# Minibinder mutations against a Bacteroidales thioredoxin

The target is thioredoxin from Bacteroidales.

Target sequence: MKLLKPIISLLFILLTSSMSAQLKINKQDFLKKVWNFETHKNELVLNSDLPVILDFYADWCGPCRMLAPELEALQREYNGRILIYKVNVDEERELAAIFNARSLPTIFFLPTEGSPTYMMGYRTRAELKQIVDNVLLSKPRIQQ

Starting binder: QRYELYNKALDKLLEFLKKNKLNEEESKKAFKEFKEFLKKFADDDEYHYFYVAEIIFYSYLRQQ

Backbone model:
């Protein structure tokens, strides 16, 4: 009994943290979950049923640290309708090069239908929401 | 892999389009020629770069 309660609490914490956290990905995860550019070289074929936001960041990037809570709030607001993946440019130099992520933060918006877009620099939650509604989710939230 | 070379070329193209105030049609033609030229030298495993470059280019056009 005494050991069971701490173990159950730890499992619950791990499960809840996984569900609420934005996922840091490496190249292998990117190929599986976002776009296998080794097999689909001429167009982006999204490996997700949900639209994807790619956040290219570095630990030394002040504006990236300011953006992180805005993306977390965005993920909570759009829970189940978008996915946000984080790519550390110092750890994933090839992905950073492919996406020309040299000015940080660089954020790509990958819809399931329609044309992707990108932006650079810090943005407020309101600005990010406008892009999500207009680029990723074909309909404004107000209409739902 | 030559992504940094391609990125420098793309940055110079976008700078040229902005500095010379090319319109949308002229900019699309220039980007098409840029892409076709670099693709002649690109390895097969680099072709996905040009789709990302297209995303960046059309985002530039929308911001003009």
């Amino acid at each position: 009994m005494k050991l069971l309660k701490p173990i159950i609490s730890l499992l619950f914490i791990l499960l809840t943290s996984s569900m609420s956290a934005q996922l840091k990905i490496n190249k292998q995860d990117f190929l599986k979950k976002v776009w296998n550019f080794e097999t689909h070289k001429n167009e982006l074929v999204l490996n997700s049923d949900l639209p994807v936001i790619l956040d290219f960041y570095a630990d030394w990037c002040g504006p990236c640290r300011m953006l992180a809570p805005e993306l977390e709030a965005l993920q909570r607001e759009y829970n189940g309708r978008i996915l946000i993946y984080k790519v550390n440019v110092d750890e994933e130099r090839e992905l950073a090069a492919i996406f020309n992520a040299r000015s940080l933060p660089t954020i790509f918006f990958l819809p399931t239908e329609g044309s992707p877009t990108y932006m650079m620099g810090y943005r407020t939650r309101a600005e990010l929401k406008q892009i999500v509604d207009n680029v990723l989710l074909s309909k404004p939230r107000i209409q739902q | 892999q030559r992504y940094e070379l391609y990125n420098k070329a793309l940055d110079k193209l976008l700078e040229f389009l902005k500095k010379n105030k090319l319109n949308e049609e002229e900019s699309k033609k220039a980007f098409k020629e840029f892409k076709e030229f670099l693709k002649k030298f690109a390895d097969d495993d680099e072709y996905h770069y040009f789709y990302v470059a297209e995303i960046i280019f059309y985002s530039y056009l929308r911001q003009q």

All structures and binding effects here are computed estimates, and confirming them would take experiments.

## Helix 3 and the target's strands

The first variant, Y49->P/I55->T, is predicted to be very harmful compared with the starting binder. Both positions are in the binder's helix 3, where Y49 rests against target I98 and I55 against target F108, P116 and T117. The variant has no reliable modelled placement, so its contacts can't be read. Proline tends to disrupt a helix and threonine offers less nonpolar surface than isoleucine, so either could be responsible.

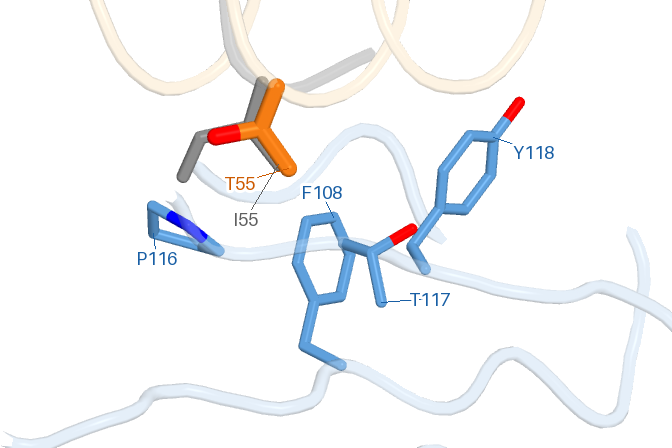
Close-up of I55->T near target F108, P116, T117 and Y118, with the old side chain in gray, the new one in orange and target residues in blue. In every panel, a dashed line is a polar contact in that particular model; the description keeps to bonds found in a majority of the models.

Next comes I55->M/S59->D, which is also predicted to be very harmful. M55 still reaches target F108 and P116, but not T117. S59 hydrogen bonds to target T117 and the backbone of Y118, whereas D59 only leans against Y118. Binder I56 also loses target F108, and binder R62 its hydrogen bond to the target's P116 backbone. The whole patch appears to loosen, though the two mutations can't be separated.

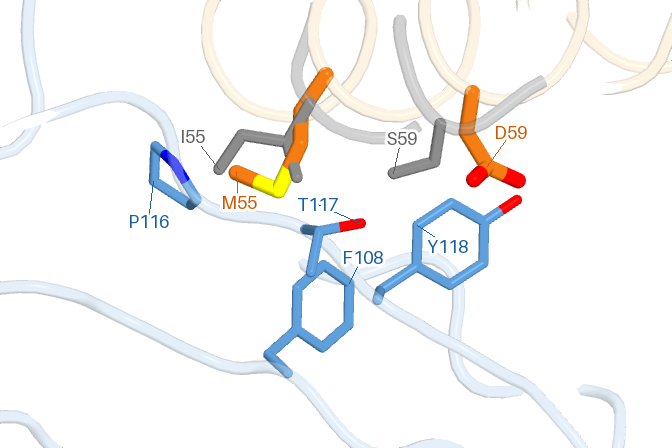
I55->M/S59->D beside target F108, P116, T117 and Y118.

For Y49->F/I56->R, the predicted effect is strongly harmful. F49 only grazes target I98. I56 lies against the target's aromatic F108 and Y118, while R56 trades F108 for target N100, and binder D11 stops hydrogen bonding to N100. A long, charged side chain may suit this nonpolar spot poorly and disturb its neighbours. The starting binder remains the running best.

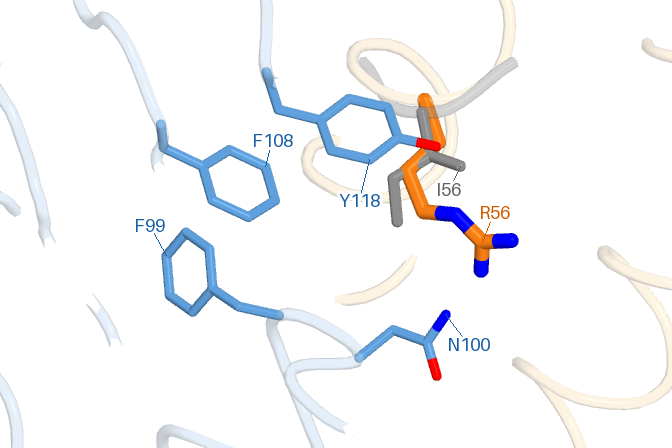
I56->R among target F99, N100, F108 and Y118.

N7->G/S59->T is predicted to be helpful and becomes the running best. In helix 1, N7 touches target N100 and hydrogen bonds to the backbone of A97. G7 instead uses its own backbone to bond with target R102. T59 keeps the hydrogen bond to target T117 and the contact with Y118, although the bond to the Y118 backbone goes. Binder I56 also picks up target N100. Glycine may let helix 1 settle closer, and threonine adds a methyl while retaining a hydroxyl, but neither is tested alone.

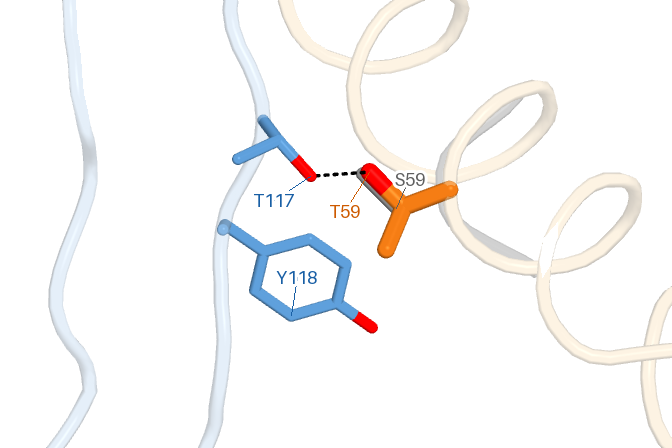
S59->T next to target T117 and Y118.

On that new background, L10->K/T59->D is predicted to be very harmful, and the binder can no longer be placed with confidence. L10 in helix 1 has only marginal contact with target N100, so lysine there might matter more to the binder's own fold. D59 removes the hydroxyl that bonds to target T117. Aspartate cannot normally donate a hydrogen bond and is costly to shield from water, which may help explain why both variants carrying it fare badly.

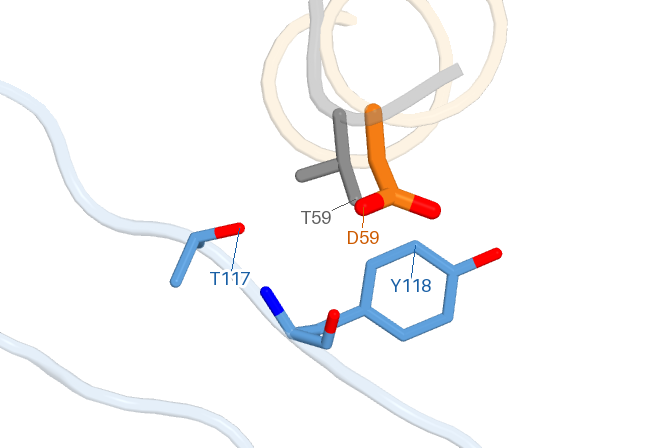
T59->D alongside target T117 and Y118.

The pair Y49->W/I55->M is predicted to do a great deal of harm. W49 touches target I98, as the tyrosine does. M55 keeps target P116 but swaps F108 and T117 for L44, and binder V52 loses F108 too. Every replacement of I55 so far belongs to a poor variant, suggesting that its compact, branched shape fits here, although each comes with a second mutation.

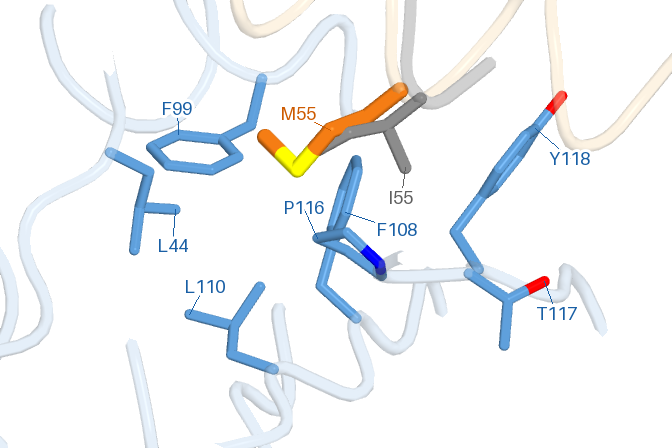
I55->M with target L44, F99, F108, L110, P116, T117 and Y118.

## Helix 1 and the near end of helix 3

Y47->K alone is predicted to be harmless, with no real gain, so it isn't kept. Y47 sits early in helix 3 and just brushes target K41 and N42, while the lysine brushes only K41. With so little contact either way, this looks like the rim of the interface.

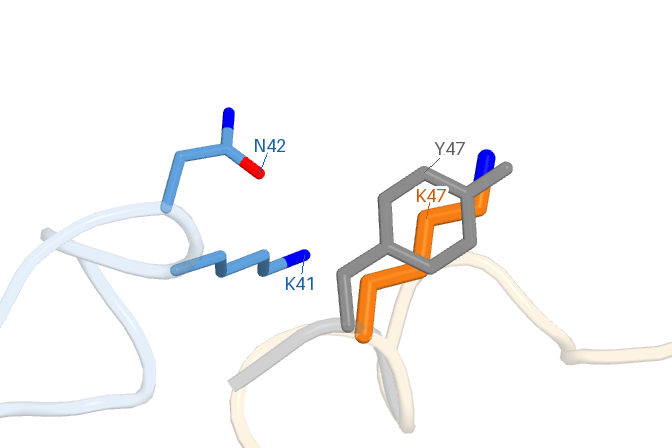
Y47->K near target K41 and N42.

With G7->F/K8->E, the prediction is strongly harmful. F7 presses against target I98 and N100, but the backbone hydrogen bond to R102 is gone. Position 8 only skims target R102 with either charge, so no salt bridge forms. Binder Y3 loses target E94 and I98, and binder D11 its bond to N100. New contacts from binder Y47 to target K41 and N42, and from binder Y49 to target A97, don't compensate. My inference is that the bulky ring pushes helix 1 out of position.

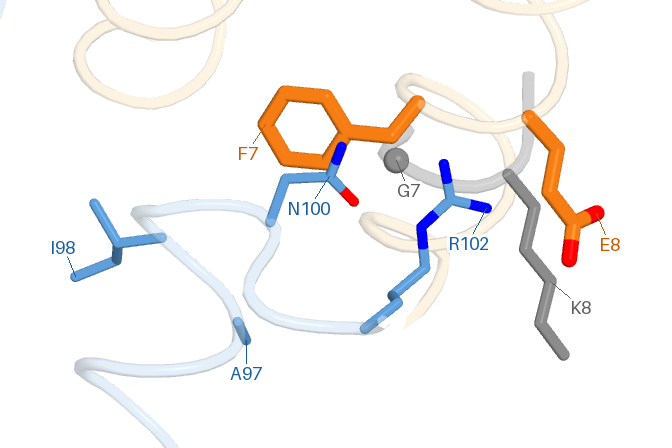
G7->F/K8->E facing target A97, I98, N100 and R102.

Taken by itself, Y49->F is predicted to be helpful, and it joins G7 and T59 in the running best. The ring contacts target I98 with or without its hydroxyl, and the only other change is that binder I56 loses target N100. The contacts don't explain the gain, though a purely nonpolar ring plausibly suits an isoleucine neighbour. This also points to R56 as the likelier problem in Y49->F/I56->R, bearing in mind that the background has changed.

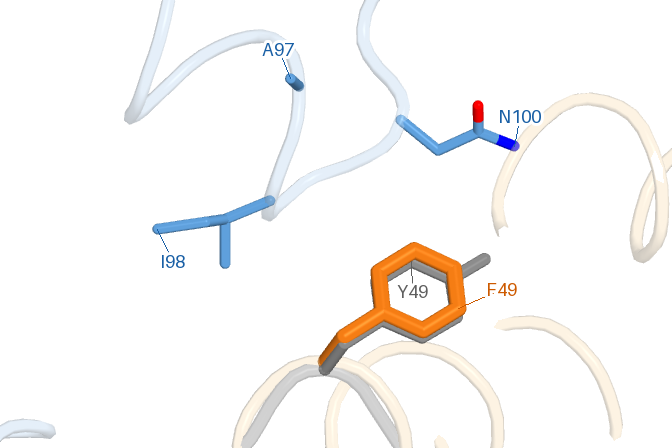
Y49->F by target A97, I98 and N100.

Y3->R/R62->T comes out as very harmful in the prediction. The ring of Y3 in helix 1 spans target E94, A97 and I98, while R3 keeps only A97. At the far end of helix 3, R62 hydrogen bonds to target T117 and the backbone of P116, but the much shorter T62 makes no lasting contact. Binder K8 gains a contact with target R102, yet two separate anchors are weakened at once, and either may account for the drop.

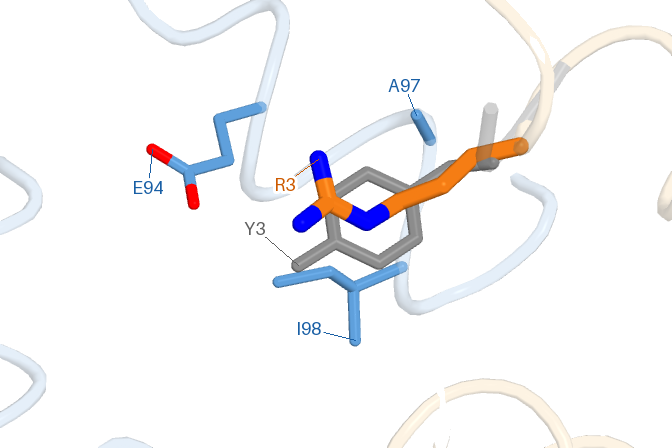
Y3->R against target E94, A97 and I98.

The variant Q1->L/Y47->W is predicted to be harmful. At the binder's N-terminus, L1 makes fuller contact with target E94 than glutamine does. W47, like the tyrosine, only grazes target K41 and N42, and binder D45 gains a salt bridge to K41. These contacts give no clear reason for the loss, though both new side chains may leave greasy surface exposed beside polar residues.

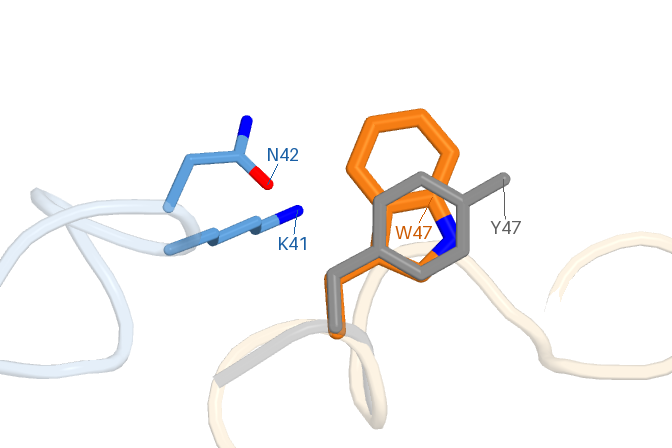
Y47->W near target K41 and N42.

Y47->K returns, now with F49 in place, and this time it is predicted to be harmful. Tyrosine and lysine both make only glancing contact with target K41 and N42, so the contacts don't account for the difference. The same mutation was neutral earlier, which cautions against assuming that a tolerated change transfers between backgrounds.

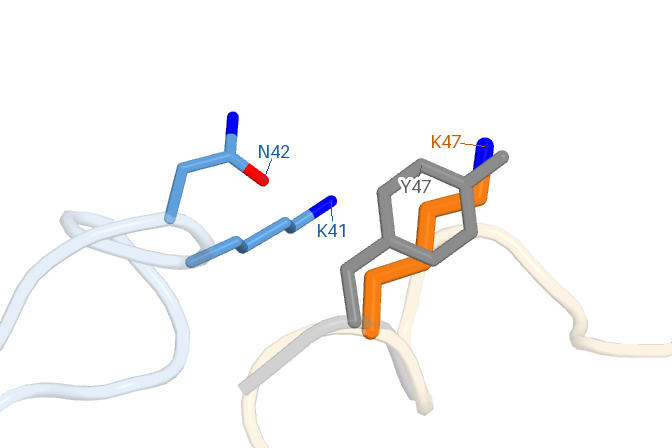
Y47->K beside target K41 and N42.

## The middle of helix 3 and the target's loops

The prediction for Y51->V/Y58->K is helpful, and both mutations are carried into the running best. Y51 lies along target N42, E43 and L44. The smaller V51 keeps these and adds target W35, while binder Y47 now settles against target K41. Position 58 has no persistent target contact as either residue. Valine may let the helix nestle closer to this loop, but K58 could contribute indirectly through the binder's fold or charge.

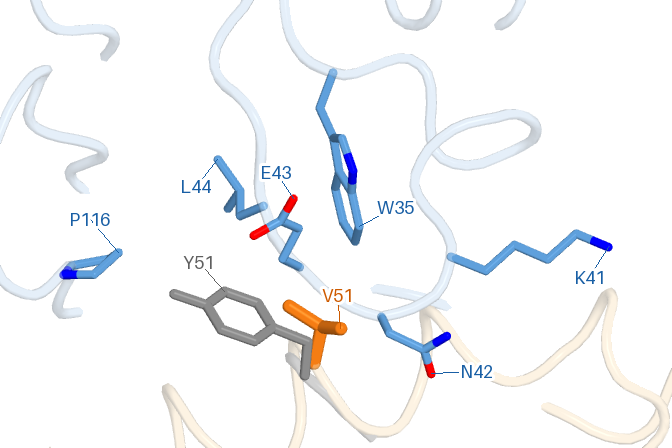
Y51->V among target W35, K41, N42, E43, L44 and P116.

Y3->F/T59->I, which removes a hydroxyl at each position, is predicted to be harmful. F3 covers target E94, A97 and I98 just as tyrosine does. I59 touches target T117 and Y118 but cannot hydrogen bond to T117. Binder I55 also loses target F108 and T117, and binder Y47 loses K41. Together with the aspartate variants, this suggests that position 59 prefers a small hydroxyl side chain, though F3 may share the blame.

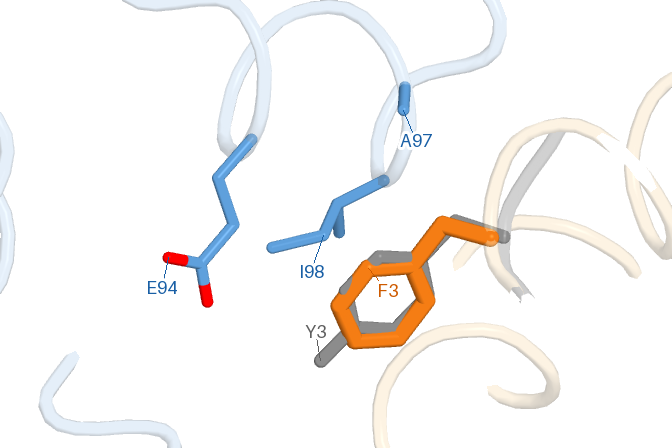
Y3->F against target E94, A97 and I98.

D44->E is predicted to make essentially no difference and is not retained. This residue is in the binder's loop before helix 3, at the fringe of target K41. Glutamate has the same charge and a little more reach, but its contact with the lysine is just as faint.

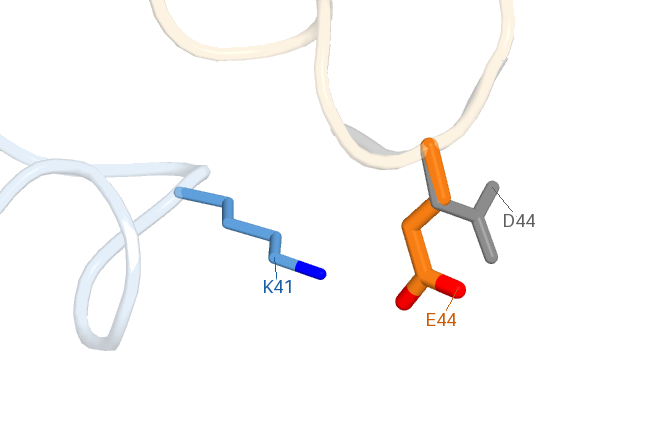
D44->E near target K41.

For K39->L/H48->P, the predicted effect is harmless, and the running best stands. K39 in helix 2 only brushes target N42, and L39 makes no consistent contact. H48 nestles among target W35, F37, K41 and I98, and its backbone hydrogen bonds to that of K41. P48 keeps those neighbours but loses the bond. Binder F49 gains target N100, while binder Y3 loses target E94 and G7 its bond to R102. Proline is probably tolerated because it lies near the start of the helix and its ring suits this largely nonpolar pocket.

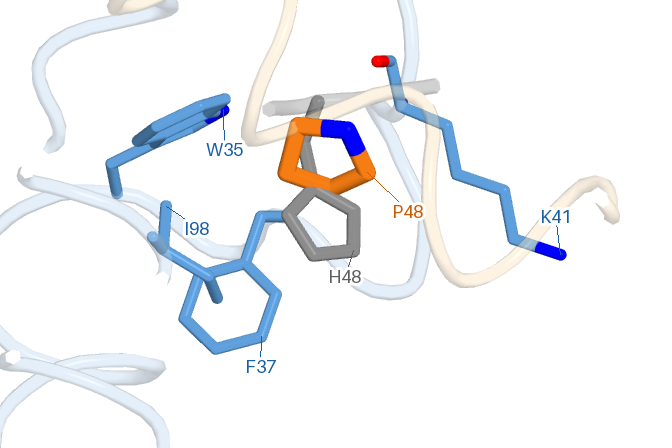
H48->P among target W35, F37, K41 and I98.

H48->P/I56->Q is likewise predicted to be harmless, without improving on the running best. P48 again fills the pocket without the backbone bond, and the same shifts appear at binder F49, Y3 and G7. Q56 keeps target F108 and Y118 and adds a hydrogen bond to target N100. Unlike arginine, this neutral side chain preserves the F108 contact, so position 56 seems able to accept some polarity.

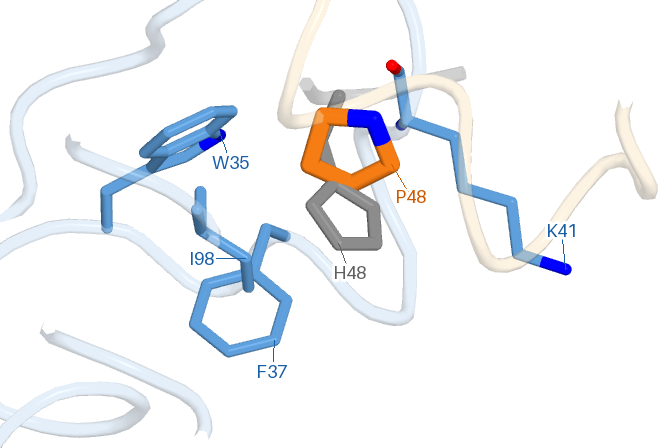
H48->P with target W35, F37, K41 and I98.

D45->K/H48->P is predicted to be neutral as well and is not kept. In the binder's loop, D45 is in faint contact with target K41, whereas K45 has no stable partner, as might be expected beside a like charge. Binder K39 gains a hydrogen bond to target N42, and binder Y3 again loses target E94. P48 retains the pocket contacts, so across these variants filling the pocket appears to matter more than the backbone bond.

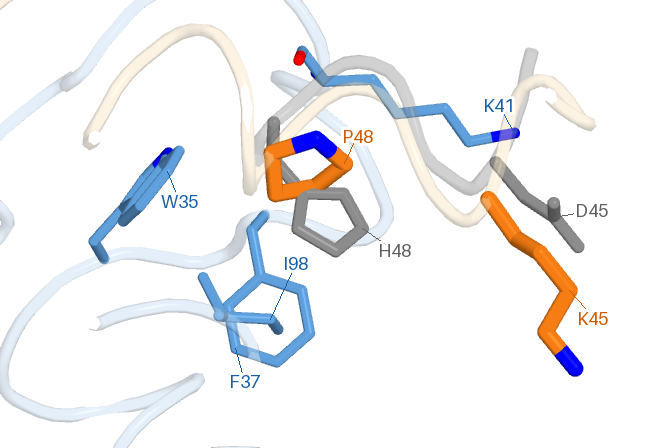
H48->P/D45->K near target W35, F37, K41 and I98.

## The whole interface

The best design overall carries N7->G/Y49->F/Y51->V/Y58->K/S59->T. It is predicted to bind much better than the starting binder, and its interface is modelled with confidence.

Final binder: QRYELYGKALDKLLEFLKKNKLNEEESKKAFKEFKEFLKKFADDDEYHFFVVAEIIFKTYLRQQ

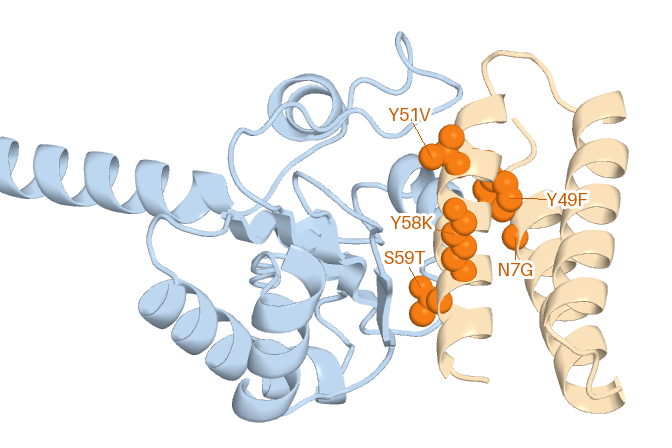
The final complex, with the target in pale blue, the binder in pale orange and the side chains that differ from the start as orange spheres.

The predictions favor a mostly nonpolar face on helix 3. Binder F49 meets target I98, and V51 fits beside target W35 and the N42 to L44 loop. Binder V52, never mutated here, sits among target W35, I98, F99 and F108, while I55 and I56 cover the target's strands around F108, T117 and Y118. Position 48 occupies the pocket by target W35 and F37, with either histidine or proline. Isoleucine looks safest at 55, and 56 seems to tolerate glutamine.

Around that core, the predictions favor threonine at binder position 59 to hydrogen bond with target T117, and the reach of R62 to the target's P116 backbone. On helix 1, they favor Y3 across target E94, A97 and I98, glycine at 7 with its backbone bonded to target R102, and D11 pairing with target N100 and R102. At the rim, nothing tried improves on binder Y47.

The predictions argue against aspartate or isoleucine at binder position 59, arginine at 3 or 56, a bulky ring at 7, proline or tryptophan at 49, methionine or threonine at 55, and shortening R62. These warnings come from paired mutations, so they are less certain than the predicted benefit of F49, which is tested alone.